Client: The site on my target, a self-protective colicin-like immunity protein from Pseudomonadaceae, mixes greasy side chains with acidic ones. How can a minibinder cover the former while accommodating the charges?

Target: MIANHEERYAAVVAEMIAAGLVDRSELPTLEALTQTIKDTMEDEALSFPDFESFFAWWDVVTAYDQMDEESSAERHKPALEVAFDLLVSQGYFEST

Starting binder: SPSPFTPIQQRIINFLESLKEKGEKALEEGDPELAKIYVMNALKLIVNFLERVIAEGDPADAPFEIELKRLYKEAEELLEEVLEEIRRQQ

Consultant: Yours starts with helices 1 and 2 against the target's L46, F48, W57, V60 and Y64, and basic residues meeting its acids. Every structure and outcome here is computed, with no experimental confirmation.

Client: How does N48K compare with the starting sequence in affinity?

Consultant: It is predicted to outperform it. On helix 2, asparagine only grazes the target's E44, whereas the longer, positive lysine forms a salt bridge, the likely source of the gain. This mutant becomes the parent sequence.

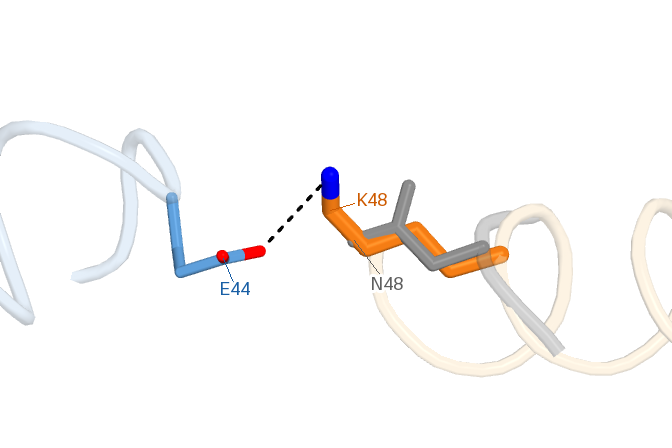
N48K beside the target's E44, with the old side chain gray, the new one orange and target residues blue. In every panel, a dashed line is a polar contact in that particular model; the text goes by what most predictions agree on, which may be fewer bonds.

Client: Explain what I37T/D61N does to binding.

Consultant: It enhances predicted binding, and both mutations stay. Threonine on helix 2 keeps isoleucine's contact with the target's P49 and adds S47, perhaps suiting that partly polar loop. Binder position 61, on helix 3, makes no lasting contact but sheds a negative charge, so either mutation could be responsible.

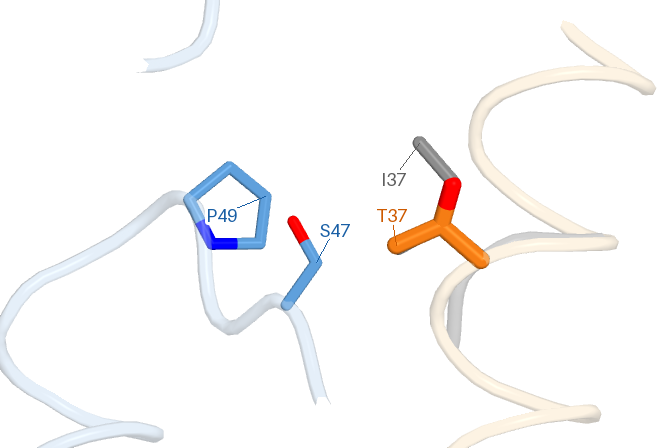
I37T with the target's S47 and P49.

Client: Would I8V/K25E/T37L make a stronger or weaker binder?

Consultant: Much weaker, as modelled. On helix 1, the shorter valine trades the target's M67 and D68 for A63, while L37 keeps threonine's partners. The binder's E25 has no steady contact, though its charge may disfavor an acidic target.

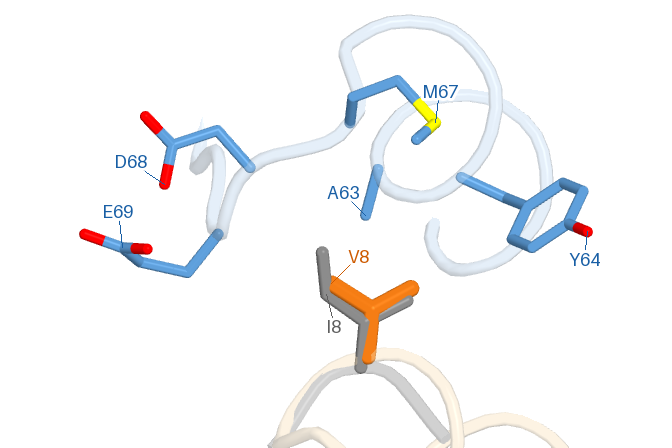
I8V with the target's A63, Y64, M67, D68 and E69.

Client: Can Y38N/K44I out-bind the parent sequence?

Consultant: No, it is expected to fall short. On helix 2, asparagine loses tyrosine's packing on the target's P49 and hydrogen bond to D50. Isoleucine touches the target's E44, A45 and L46 but cannot replace lysine's hydrogen bond to the A45 backbone. Either loss may matter.

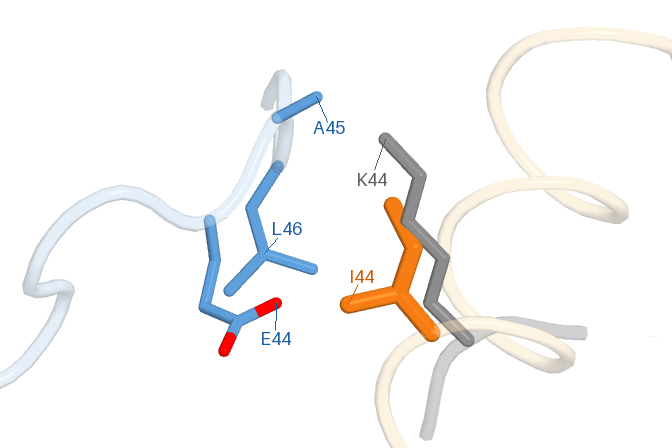
K44I with the target's E44, A45 and L46.

Client: Would F15V/L45W be worth keeping?

Consultant: No, predicted binding declines sharply. Phenylalanine on helix 1 covers the target's F48, A56, W57 and V60; valine reaches only V60. Tryptophan on helix 2 keeps the target's W57 but swaps L46 for V61. A gap beside extra bulk plausibly spoils the fit.

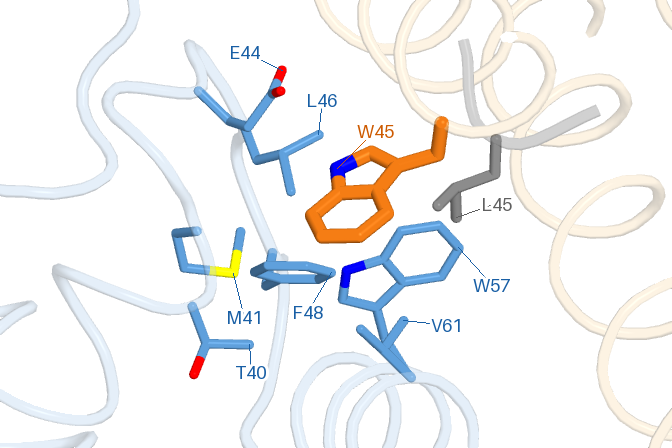
L45W with the target's L46, F48, W57, V61 and nearby residues.

Client: How does R11L measure up against the parent sequence?

Consultant: It falls short in the prediction. Arginine on helix 1 forms a salt bridge with the target's D59, whereas leucine rests on V60. Binder contacts with the target's F48 and E52 also disappear. Greasy contact seems a poor substitute for the charge pair.

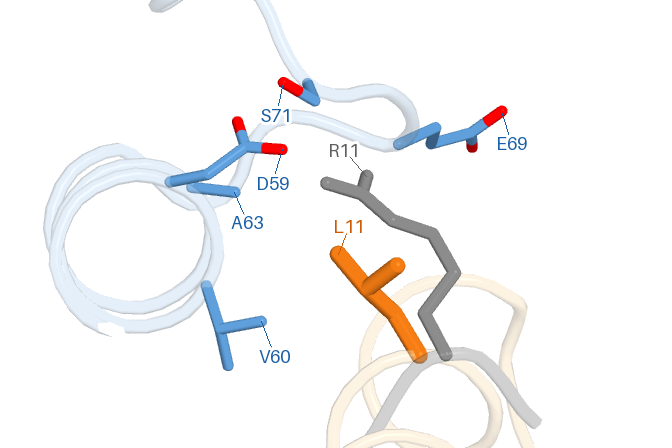
R11L with the target's D59, V60, A63, E69 and S71.

Client: What does Y38H/R52L do to binding?

Consultant: It severely impairs modelled binding. Histidine still meets the target's P49 but loses the hydrogen bond to D50. Leucine on helix 2 gives up arginine's salt bridge with the target's D65 and only brushes Y64. Two acids lose partners, which probably explains the drop.

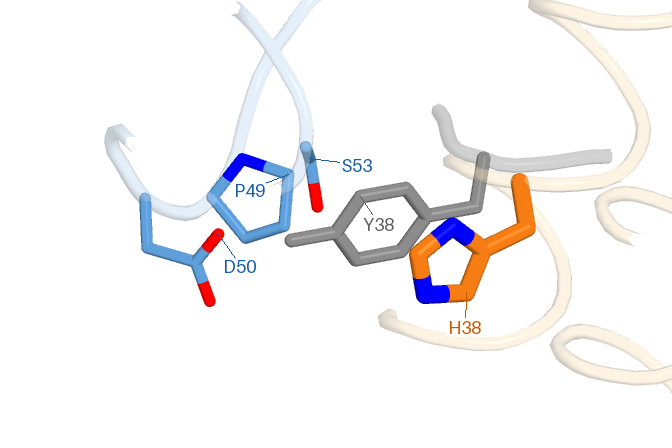
Y38H with the target's P49, D50 and S53.

Client: Is L45S/K48N/V53F stronger or weaker?

Consultant: Weaker, by prediction. Small, polar serine largely abandons the target's L46 and W57, and asparagine reduces the E44 salt bridge to a hydrogen bond. F53 on helix 2 gains packing against the target's Y64, but the binder's I12 and F49 lose theirs.

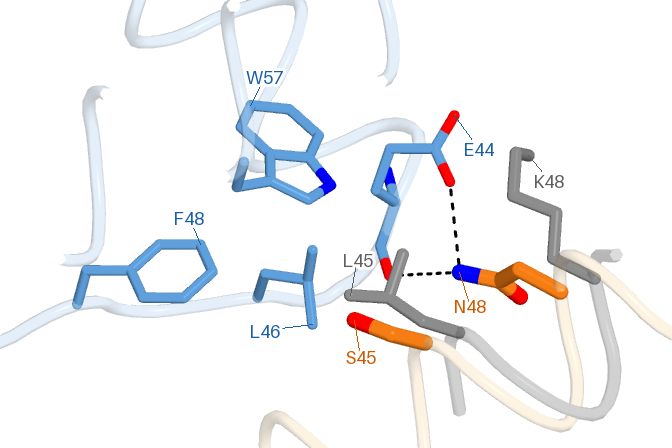
L45S and K48N with the target's E44, L46, F48 and W57.

Client: Can I8L/R11E/K22M beat the parent sequence?

Consultant: No, it is predicted to fall far short. These helix 1 mutations remove the salt bridges from R11 to the target's D59 and from K22 to its D50 and E52. L8 packs against the target's A63 and Y64. I suspect the charge changes, though none is isolated.

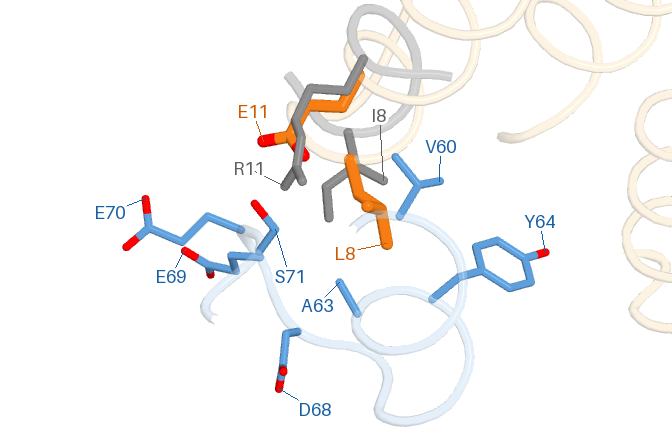
I8L and R11E with the target's V60, A63, Y64 and D68 through S71.

Client: Is Y38D/K44E/K48F worth adopting?

Consultant: No, computed binding drops steeply. D38 loses tyrosine's contacts, glutamate loses the hydrogen bond to the target's A45, and phenylalanine exchanges the salt bridge with the target's E44 for packing on V61. Adding two acids and removing two lysines probably invites repulsion.

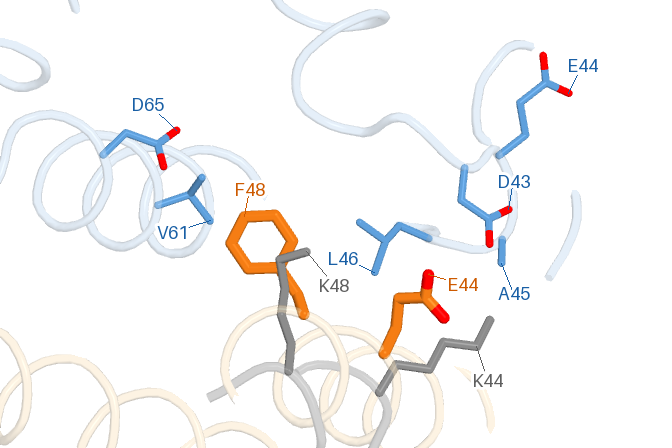
K44E and K48F with the target's D43 through L46, V61 and D65.

Client: How does F15L/L45I compare in affinity?

Consultant: It outperforms the parent sequence in the prediction, and both mutations carry forward. Leucine keeps the target's A56 and W57 while releasing F48 and V60; isoleucine retains L46 and W57. The binder's L34 now meets the target's P49, and its E56 hydrogen-bonds to the target's Y64. The helices may settle better, but neither mutation can be credited alone.

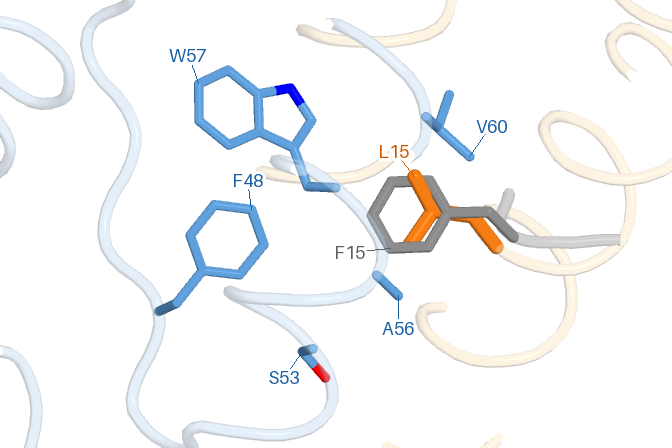
F15L with the target's F48, S53, A56, W57 and V60.

Client: Explain the effect of Y38W/K48L.

Consultant: It impairs predicted binding. Tryptophan spreads over the target's P49, D50 and S53 without tyrosine's hydrogen bond, and leucine touches the target's E44 without a salt bridge. Extra packing apparently cannot repay those polar losses.

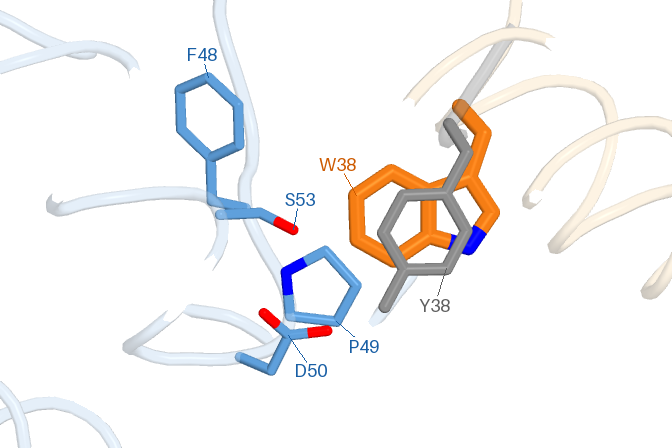
Y38W with the target's F48, P49, D50 and S53.

Client: Would you call L19T stronger or weaker?

Consultant: Weaker, as computed. Leucine on helix 1 only skims the target's F48 and S53, and threonine has no steady contact. So small a change explains little; leucine may also support the binder's own packing.

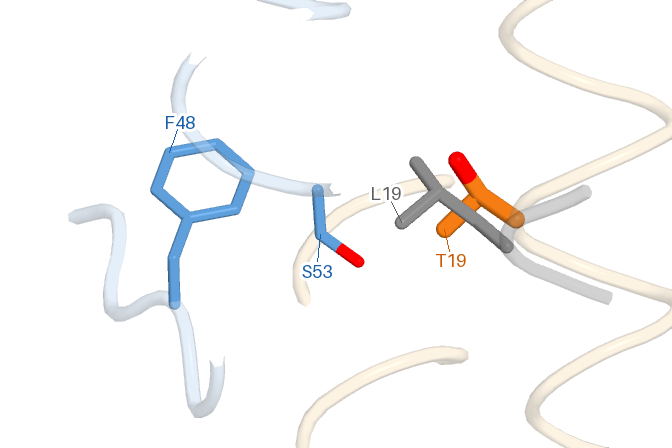
L19T with the target's F48 and S53.

Client: Can N41Q/K44G/E56Q out-bind the parent sequence?

Consultant: No, it fares far worse in the prediction, with no reliable bound arrangement, so its contacts are unknown. In the parent sequence, these helix 2 residues hydrogen-bond to the target's S47 backbone, A45 backbone and Y64, respectively. Those bonds may be disrupted, and glycine could destabilize the helix.

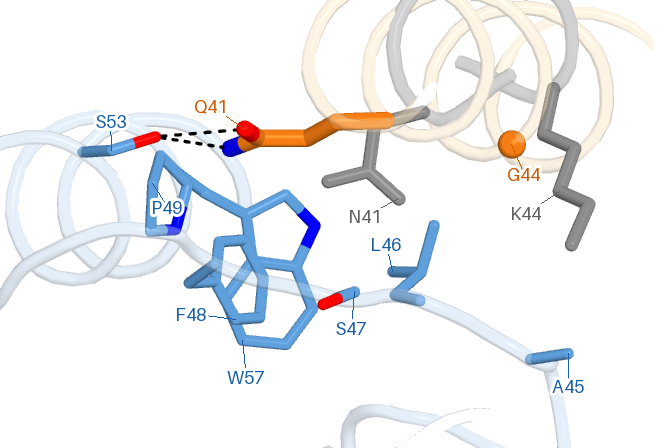
N41Q and K44G with the target's A45 through P49, S53 and W57.

Client: Would Y38I/F49L/R52V be worth keeping?

Consultant: No, predicted binding declines greatly, and the binder's placement is uncertain. In the parent sequence, Y38 bonds to the target's D50, F49 and R52 on helix 2 contact its Y64, and R52 pairs with its D65. Smaller aliphatic side chains cannot supply those polar bonds, a plausible cause.

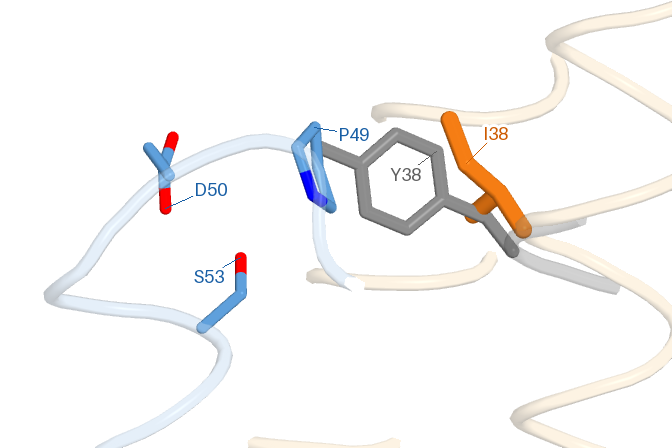
Y38I with the target's P49, D50 and S53.

Client: Where does I8L/E28K/V47A stand against the parent sequence?

Consultant: Ahead in predicted affinity, so all three stay. L8 keeps the target's A63 and Y64, adds V60, and hydrogen-bonds through its backbone to E69, which the binder's R11 also reaches. K28 on helix 1 and A47 on helix 2 make no lasting contact, though added positive charge may help. I8L also appears in the poor R11E/K22M mutant, so context seems important.

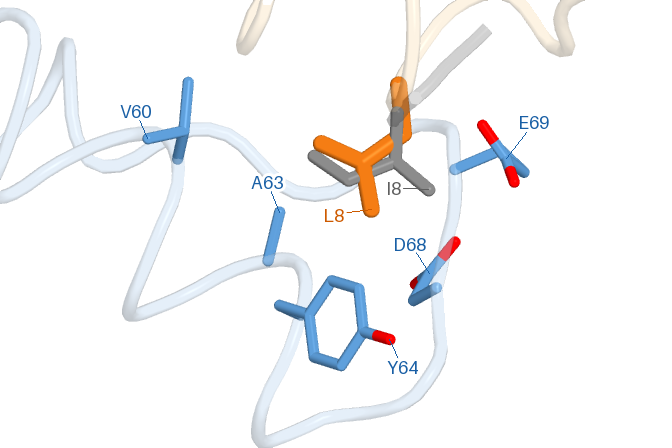
I8L with the target's V60, A63, Y64, D68 and E69.

Client: What does Y38F/F49I do to binding?

Consultant: It impairs modelled binding. F38 touches the target's P49 and D50 but lacks the hydroxyl for a hydrogen bond. I49 loses phenylalanine's contact with the target's Y64, as does the binder's E56. Either mutation could account for the decline.

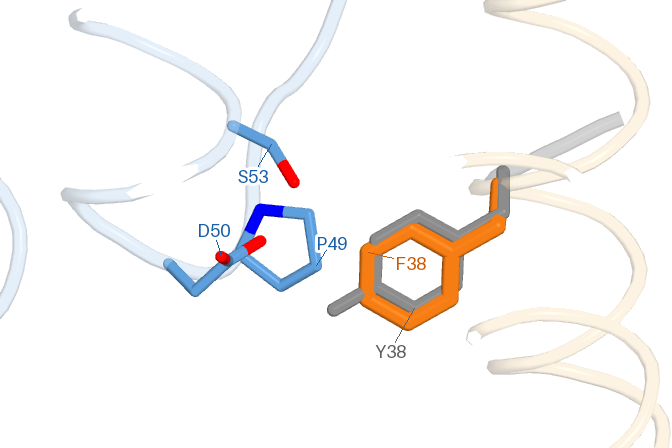
Y38F with the target's P49, D50 and S53.

Client: Which design is best overall, and what does this target want?

Consultant: The best carries I8L/F15L/E28K/I37T/L45I/V47A/N48K/D61N. It is predicted to bind far better than the start, with a confidently modelled interface.

Final binder: SPSPFTPLQQRIINLLESLKEKGEKALKEGDPELAKTYVMNALKIIAKFLERVIAEGDPANAPFEIELKRLYKEAEELLEEVLEEIRRQQ

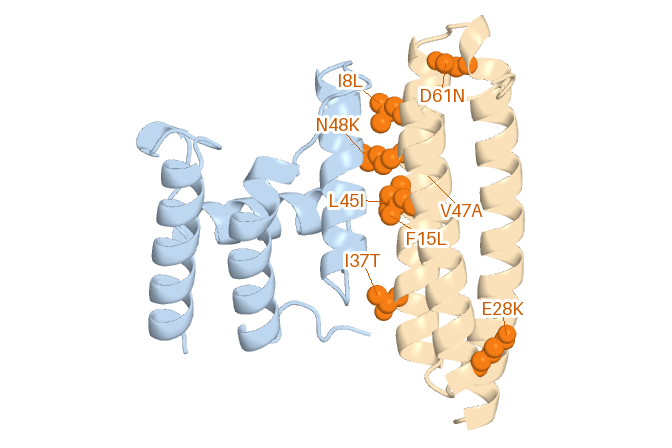
The final complex, with the target pale blue, the binder pale orange and side chains differing from the start as orange spheres.

The predictions favor medium-sized hydrophobic residues at binder positions 8, 12, 15 and 45, covering the target's L46, W57, V60 and Y64, with the binder's aromatic F49 also against Y64. Around that patch they favor the binder's R11, K22 and R52, pairing with the target's D59, D50/E52 and D65, respectively. Lysine is also favored at binder position 48, although its salt bridge is absent from the final model.

Along the target's loop from A45 to D50, they favor hydrogen bond donors at binder positions 38, 41 and 44: tyrosine, asparagine and lysine. They argue against adding acids, trading salt bridges for greasy contacts, or drastically resizing the central hydrophobic residues. Most of these preferences come from combined mutations, so each remains an inference.